# Shaping a nanobody against ribosomal protein bS6

The target is small ribosomal subunit protein bS6 from Alphaproteobacteria: MSKYESVYIARQDFSTAQVEALNEKLNETLVGLGATVAKTEYWGLRSLTYRVKKNRKGHYTLFQIDADKDAIAEYERQMRFNEDVLRQMTVKVDAFEEEQSAILRNRDERGSRGPRRSGPRQ

The starting binder is a nanobody (VHH) of 116 residues: QLQLVESGGGLVQAGGSMRLSCAASGTDFIFAMGWHRQAPGKQRELVAKIATGGTYYDDSVKGRFTISRDNTKNTVYLQMNSLKVEDTAVYYCAALVNLLNDETYWGQGTQVTVSS

Computed backbone of the complex, before any changes:
Amino acid sequence: MSKYESVYIARQDFSTAQVEALNEKLNETLVGLGATVAKTEYWGLRSLTYRVKKNRKGHYTLFQIDADKDAIAEYERQMRFNEDVLRQMTVKVDAFEEEQSAILRNRDERGSRGPRRSGPRQ
Amino acid sequence: QLQLVESGGGLVQAGGSMRLSCAASGTDFIFAMGWHRQAPGKQRELVAKIATGGTYYDDSVKGRFTISRDNTKNTVYLQMNSLKVEDTAVYYCAALVNLLNDETYWGQGTQVTVSS
């Protein structure tokens, strides 16, 4: 068992509820592979440096995962072929940060850096 | 666009300490940052990386090097203690900003020379 931090980006056109449902499904997938998801932290809809499949933004979610390497390898394989996942990156770490990520503590980044997605007229 | 600016390299005696810095600009999110090094005639190799708070170190530097991150400045640091001659290399800052297409951005490198 090793510790991993994994960030994935869901399609821009998902609602928050759809992202939540996807996160629950991914959690179930990880648990089914013998992993434990120590933390799920939604980081909101954020700009992408480059467009991916016509998306300029994506929904970022962090998982902190305890798993063996075979479980992570299979998870990454499934994520590669998941049409709702624009990208995923998983890194092995020696320890987790238990506090809320700095990206959330400093400000709410649920909107975008550019024009707002929805809300009041500008 | 993303720019990585390294600083802190130079000449140091074996047993000494040195701190490298790398400041990133041009983006509001960087998933992971880290340091690689390349000694003369060798391949570039990972030294340390830091994700959202979790860290990783190559076995050759564990206990001697510490990576840290200042999220308010998009800056990563490498504190190098108990330096050895074999730590002599060009040290490159790396950032994994765009999780799409596995792009890694690199700085220009800073020379670290450890004299006996």

The site spans target strands bearing E5, V7, I9, W43, R46, Y60, L62, R87, M89 and V91, loops around Y50 and D94, and a helix that includes I103 and R110. Numbering is sequential along each chain and follows no antibody scheme.

All structures and outcomes here come from computation, not from experiment. Each trial edits the running best binder, initially the starting design, and its edits are carried forward only if predicted binding improves.

## The three CDR loops

Trial 1 makes N98D in CDR3. Set against the running best, the variant is predicted to be an equivalent binder. An amide becomes a carboxylate of similar size, but neither version is placed reliably on the target, so the charge has no identifiable partner.

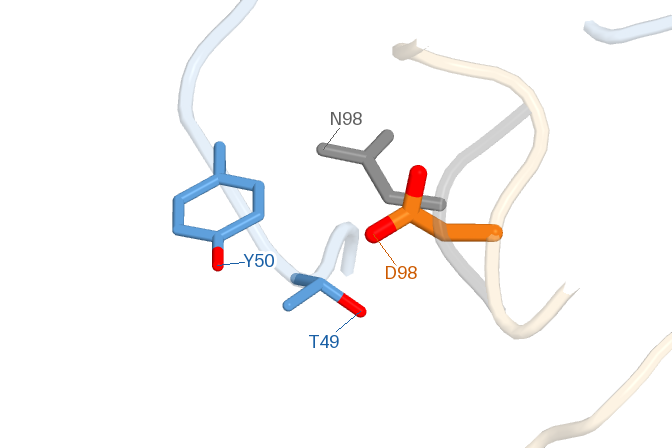
N98D is shown with target T49 and Y50, with the old side chain gray, the new one orange and target residues blue. Only one of the repeated predictions is pictured each time, with dashes for its possible hydrogen bonds; the discussion ignores those that don't recur across predictions.

In trial 2, L96F in CDR3 is expected to leave the binder about equally potent. The side chain becomes larger and aromatic, while the binding geometry stays uncertain.

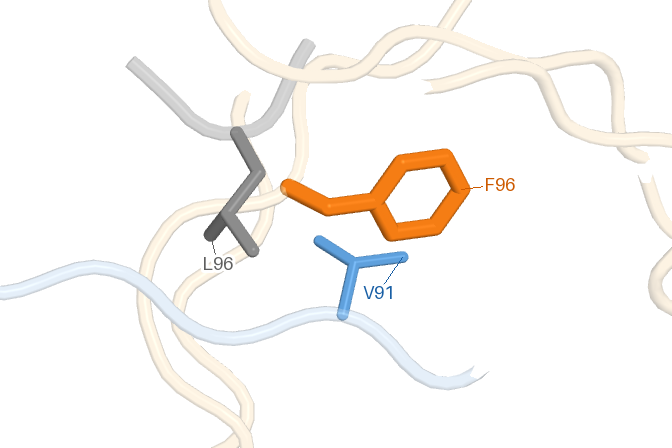
L96F is shown with target V91, the old binder laid onto the new pose.

Trial 3 pairs A51Y in CDR2 with N98A in CDR3, and predicted binding suffers. One edit adds bulk and the other removes a polar group. Without dependable contacts, the loss cannot be assigned to either.

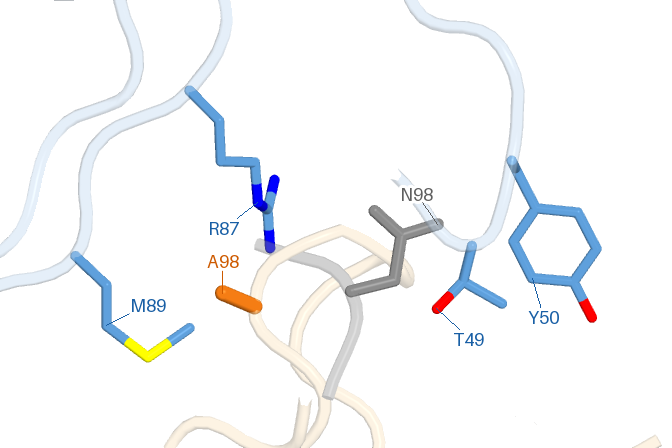
N98A is shown with target T49, Y50, R87 and M89.

In trial 4, F29W in CDR1 and G54L in CDR2 together hinder modelled binding. Both enlarge the residue, but the complex is too uncertain to show where that volume goes.

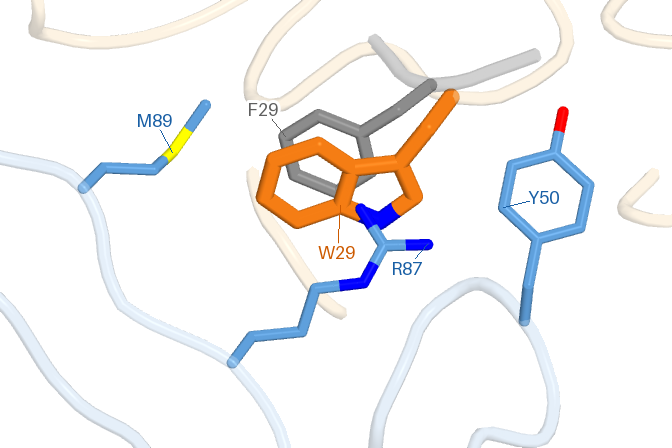
F29W is shown with target Y50, R87 and M89, the old binder laid onto the new pose.

Trial 5, L100V in CDR3, gives predicted affinity on a par with the running best. The side chain shortens but stays hydrophobic, and the binder's placement remains unresolved.

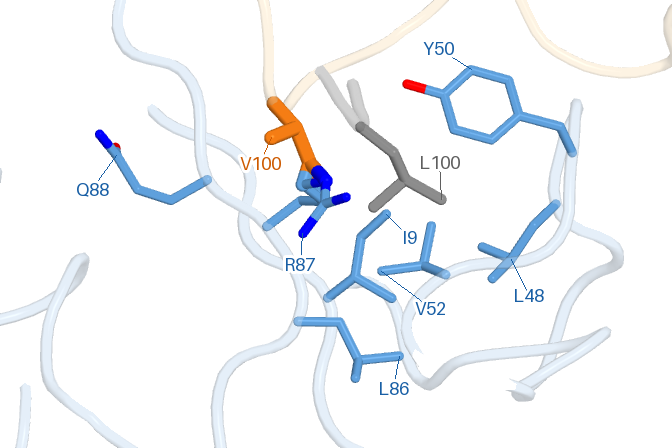
L100V is shown with target I9, L48, Y50, V52 and R87.

If the binder acquires G54W, as in trial 6, the complex is expected to be less stable. No reliable contacts explain this, although glycine allows backbone angles and close approaches that are difficult for tryptophan.

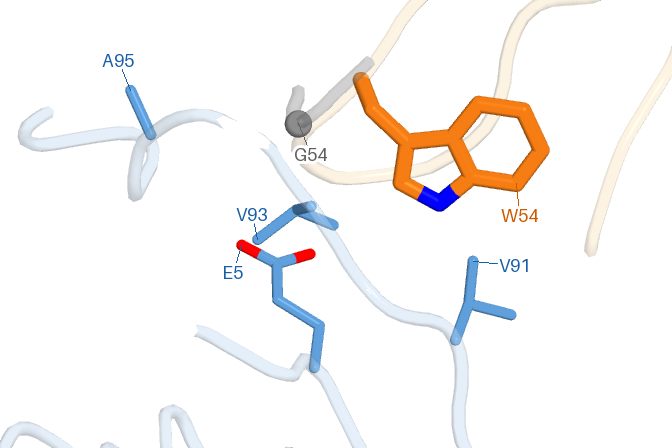
G54W is shown with target E5, V91, V93 and A95.

The Y105F variant of trial 7 is predicted to bind about as well as the running best. This CDR3 edit keeps the ring and removes its hydroxyl, without settling how the binder docks.

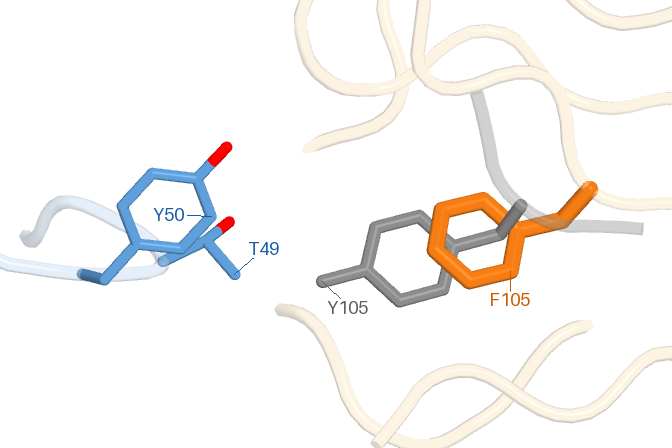
Y105F is shown with target T49 and Y50.

In trial 8, G54N with N98H is expected to render the binder less potent. The CDR2 glycine is again replaced, but the histidine in CDR3 may also contribute, and there are no trustworthy contacts to separate them.

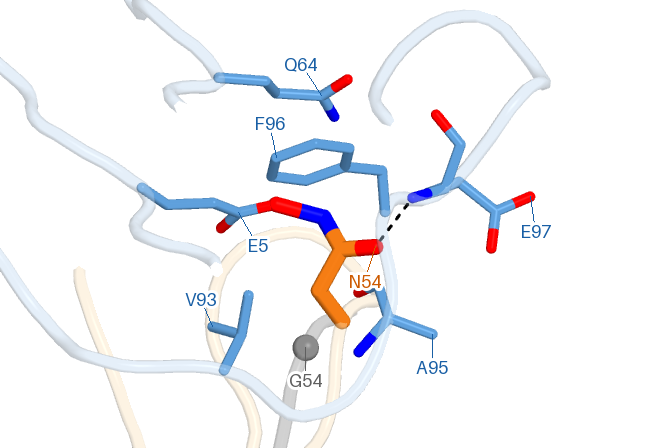
G54N is shown with target E5, V93, A95, F96 and E97.

Trial 9 makes G54L alone, and predicted binding suffers. This edit is therefore unfavorable even without F29W, its partner in trial 4. The geometry is still uncertain, but the losses with both leucine and tryptophan suggest that position 54 needs glycine's small size or flexibility.

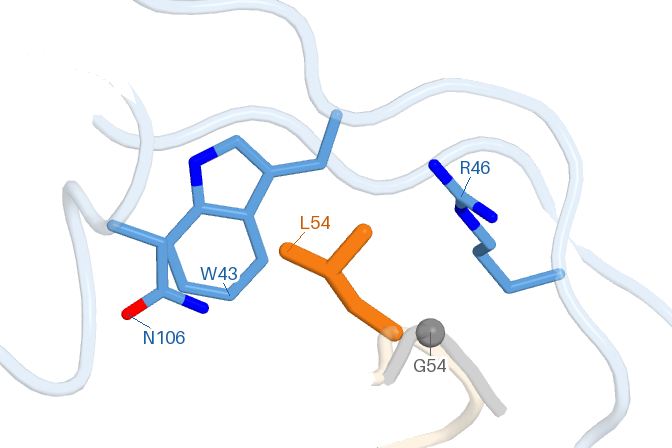
G54L is shown with target W43, R46 and N106, the old binder laid onto the new pose.

In trial 10, F31S in CDR1 and Y56W in CDR2 together hinder computed binding. One aromatic side chain gives way to a small polar one and another grows. Which matters more is unresolved.

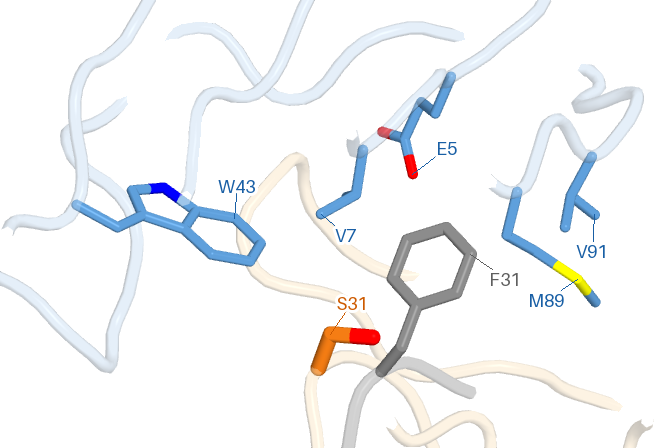
F31S is shown with target E5, V7, W43, M89 and V91.

Trial 11, V97L in CDR3, leaves predicted affinity about level. The side chain gains a carbon, the binder still has no dependable placement, and the starting design remains the running best.

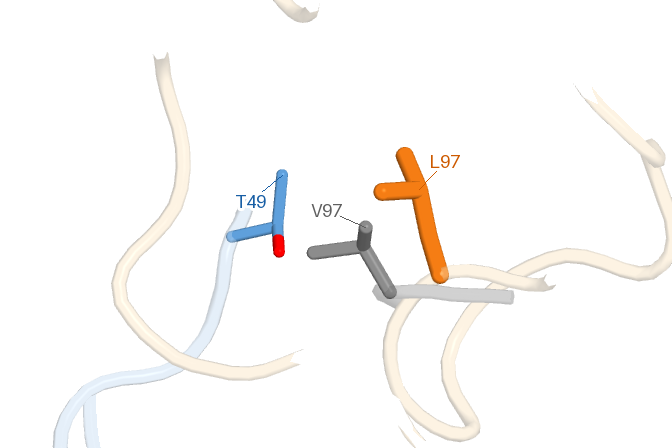
V97L is shown with target T49.

## The face of the target's sheet

With K49N in CDR2, trial 12, the complex is predicted to be more stable. The binder now has a defined placement, in which N49 only grazes target V91. Exchanging a long, charged side chain for a short, neutral one may ease the approach to this hydrophobic surface, but so slight a contact does not explain the gain. K49N is carried forward.

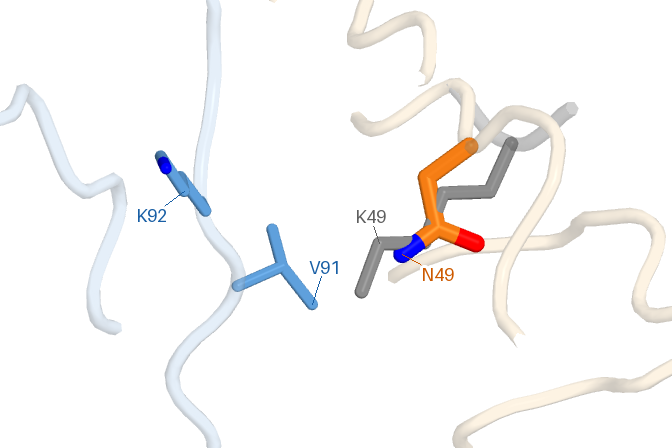
K49N is shown with target V91 and K92.

Trial 13 combines G26A in CDR1 with N98Y in CDR3, giving a weaker predicted binder than the running best. Binder G26 brushes target Y50, whereas A26 has no lasting contact. Binder N98 rests against target L48 and T49 and hydrogen bonds to T49 and Y60. Y98 instead lies against target I9, R87, Q88 and M89 and hydrogen bonds to the Q88 backbone. The ring's contacts may not repay the loss of the amide's, though G26A could share the cost.

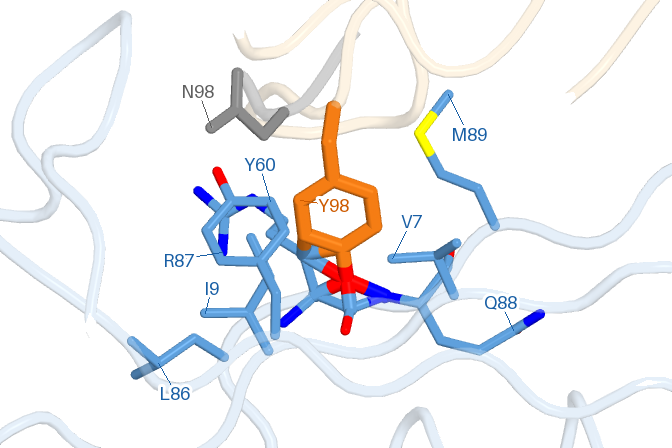
N98Y is shown with target I9, Y60, R87, Q88 and M89.

In trial 14, T52F in CDR2 with L96R in CDR3 is expected to render the binder less potent. Beforehand, binder T52 meets target W43 and binder L96 meets target M89; afterward, the binder cannot be placed reliably. Putting a charged arginine against a nonpolar methionine is a plausible cause, but the edits are not tested separately.

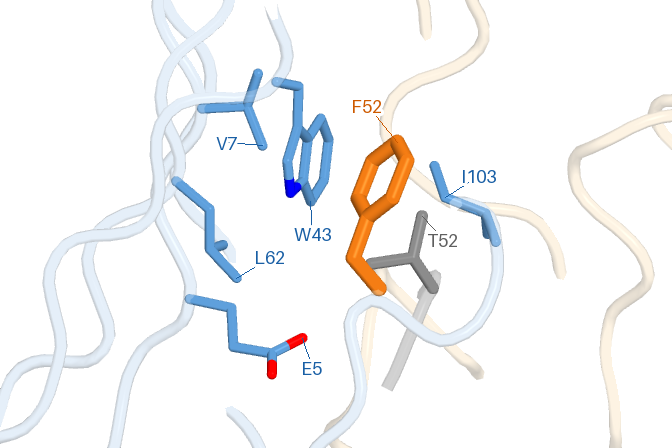
T52F is shown with target E5, V7, W43, L62 and I103.

Trial 15 pairs F31L in CDR1 with T52F in CDR2, and predicted binding improves. Before the edits, binder F31 covers target E5, V7, M89 and V91. Afterward, binder F52 covers that patch along with W43 and L62 and makes a backbone hydrogen bond to E5, while the smaller binder L31 sits against target W43. In effect, a different loop now supplies the aromatic ring to this largely hydrophobic face.

The binder also shifts. Its F29 moves from target W43 to R46, its T55 gains a hydrogen bond between backbones with target A95, and its L99 reaches target V7. Binder T27 loses a hydrogen bond to target T49. Leucine at 31 may make room for the ring at 52, but neither edit can take the credit alone. Both are carried forward.

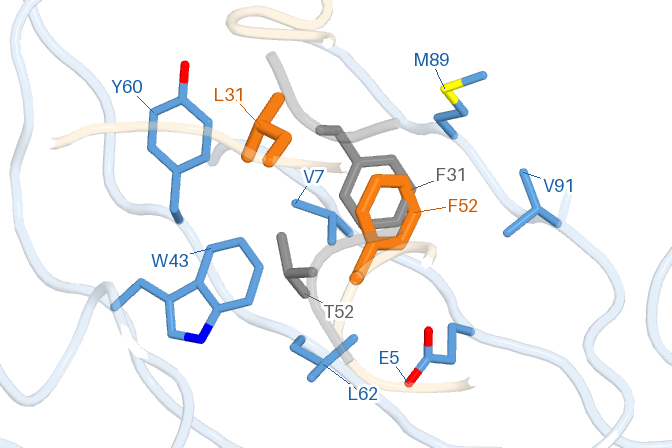
T52F and F31L are shown with target E5, V7, W43, Y60, L62, M89 and V91.

In trial 16, N49K restores the starting lysine and helps predicted binding. Binder N49 now has no persistent contact, and K49 only skims target V91 and K92, so the contacts offer little explanation. Since trial 12 favors the opposite exchange, the preference at 49 probably depends on the surrounding residues and the binder's orientation. K49 is carried forward.

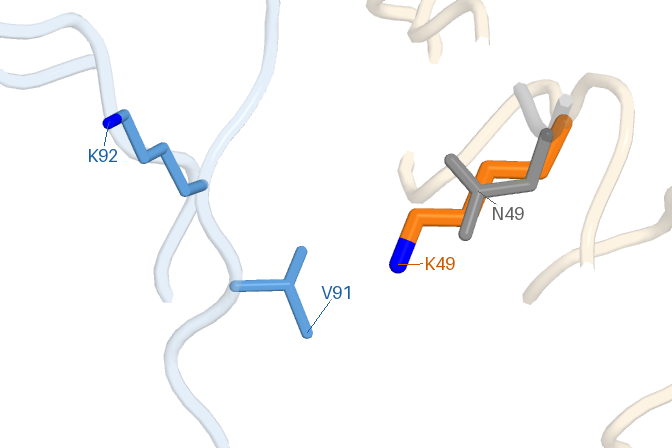
N49K is shown with target V91 and K92.

## The helix and loops around the sheet

Trial 17, D28E with L31K in CDR1, brings a large loss of predicted affinity. In the running best, binder D28 forms a salt bridge with R110 in the target helix, and binder L31 nestles against target W43 and Y60. In the variant, E28 merely brushes target Y50, while K31 lies along target M89, T90 and V91 and hydrogen bonds to the T90 backbone.

The whole binder moves: its F29 leaves target R46, Y60 and I103 for Y50 and R87, and its A51 meets target V91. Lysine may suit the aromatic patch less well than leucine, and glutamate may carry the same charge at an unsuitable reach. Either could drive the loss.

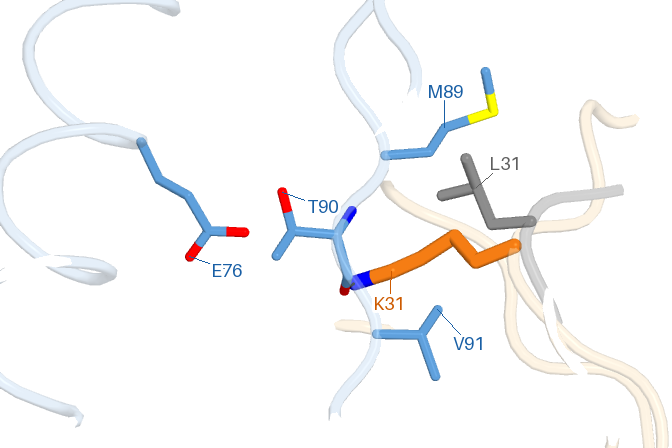
L31K is shown with target E76, M89, T90 and V91, the old binder laid onto the new pose.

If the binder acquires Y57H in CDR2 and L100M in CDR3, as in trial 18, the complex is expected to be about as stable as before. H57 keeps the backbone hydrogen bond that Y57 makes to target D94. Binder L100 contacts target L48, T49, Y50, V52 and R87, whereas M100 contacts I9, L48, L86 and R87 and adds a backbone hydrogen bond to R87.

Target R87 also gains a backbone hydrogen bond with binder L99 and a salt bridge with binder D102, but binder L31 loses target W43. The gains and losses appear to cancel, and neither edit is kept.

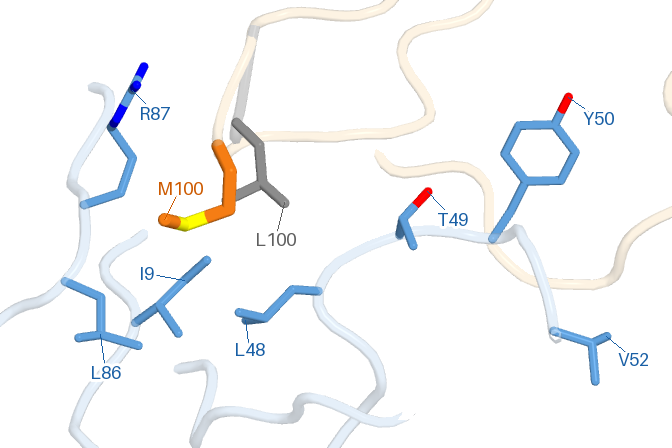
L100M is shown with target I9, L48, T49, Y50, V52, L86 and R87.

The G54A variant of trial 19, set against the running best, is predicted to be a far weaker binder. G54 makes a backbone hydrogen bond to target E5; with A54, the binder has no reliable placement. That a single methyl group costs so much suggests a very tight fit or a backbone shape peculiar to glycine, consistent with every earlier replacement at 54.

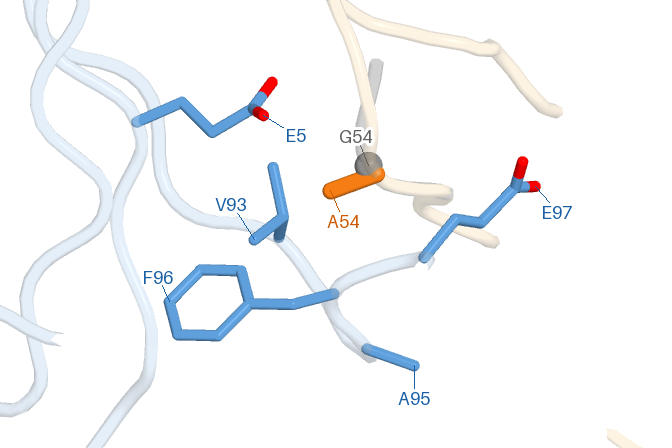
G54A is shown with target E5, V93, A95, F96 and E97.

## The whole interface

The best design overall is the variant from trial 16: QLQLVESGGGLVQAGGSMRLSCAASGTDFILAMGWHRQAPGKQRELVAKIAFGGTYYDDSVKGRFTISRDNTKNTVYLQMNSLKVEDTAVYYCAALVNLLNDETYWGQGTQVTVSS

It differs from the start by F31L and T52F, since the edits at 49 cancel. Its predicted binding is far better than that of the starting design, although the modelled interface is only moderately certain.

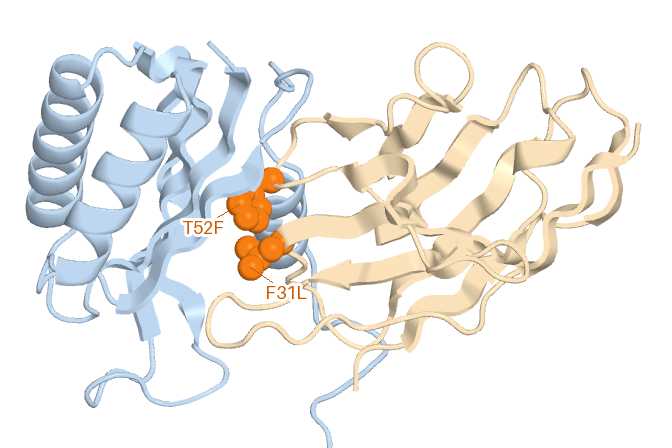
The final complex is shown with the target pale blue, the binder pale orange and the side chains that differ from the start as orange spheres.

The predictions favor hydrophobic cover for the target's sheet: phenylalanine at binder 52 over target V7, W43, L62, M89 and V91, together with leucine at binder 31 against target W43 and Y60. Binder leucines 96, 99 and 100 extend this cover from target M89 to the loop around Y50, and binder F29 reaches target R46, Y60 and I103.

Polar contacts surround this core. Binder residues 52 to 54 make backbone hydrogen bonds with target E5, with glycine strongly preferred at 54. Binder T55 and Y57 hold the target loop at D94 through further backbone bonds. Binder D28 and framework K62 form salt bridges with target R110 and D94 respectively, though neither is tested alone.

The predictions argue most clearly against any side chain at 54. Less certainly, because the evidence comes from paired edits, they disfavor positive charge at 31 or 96, where the binder meets nonpolar surface.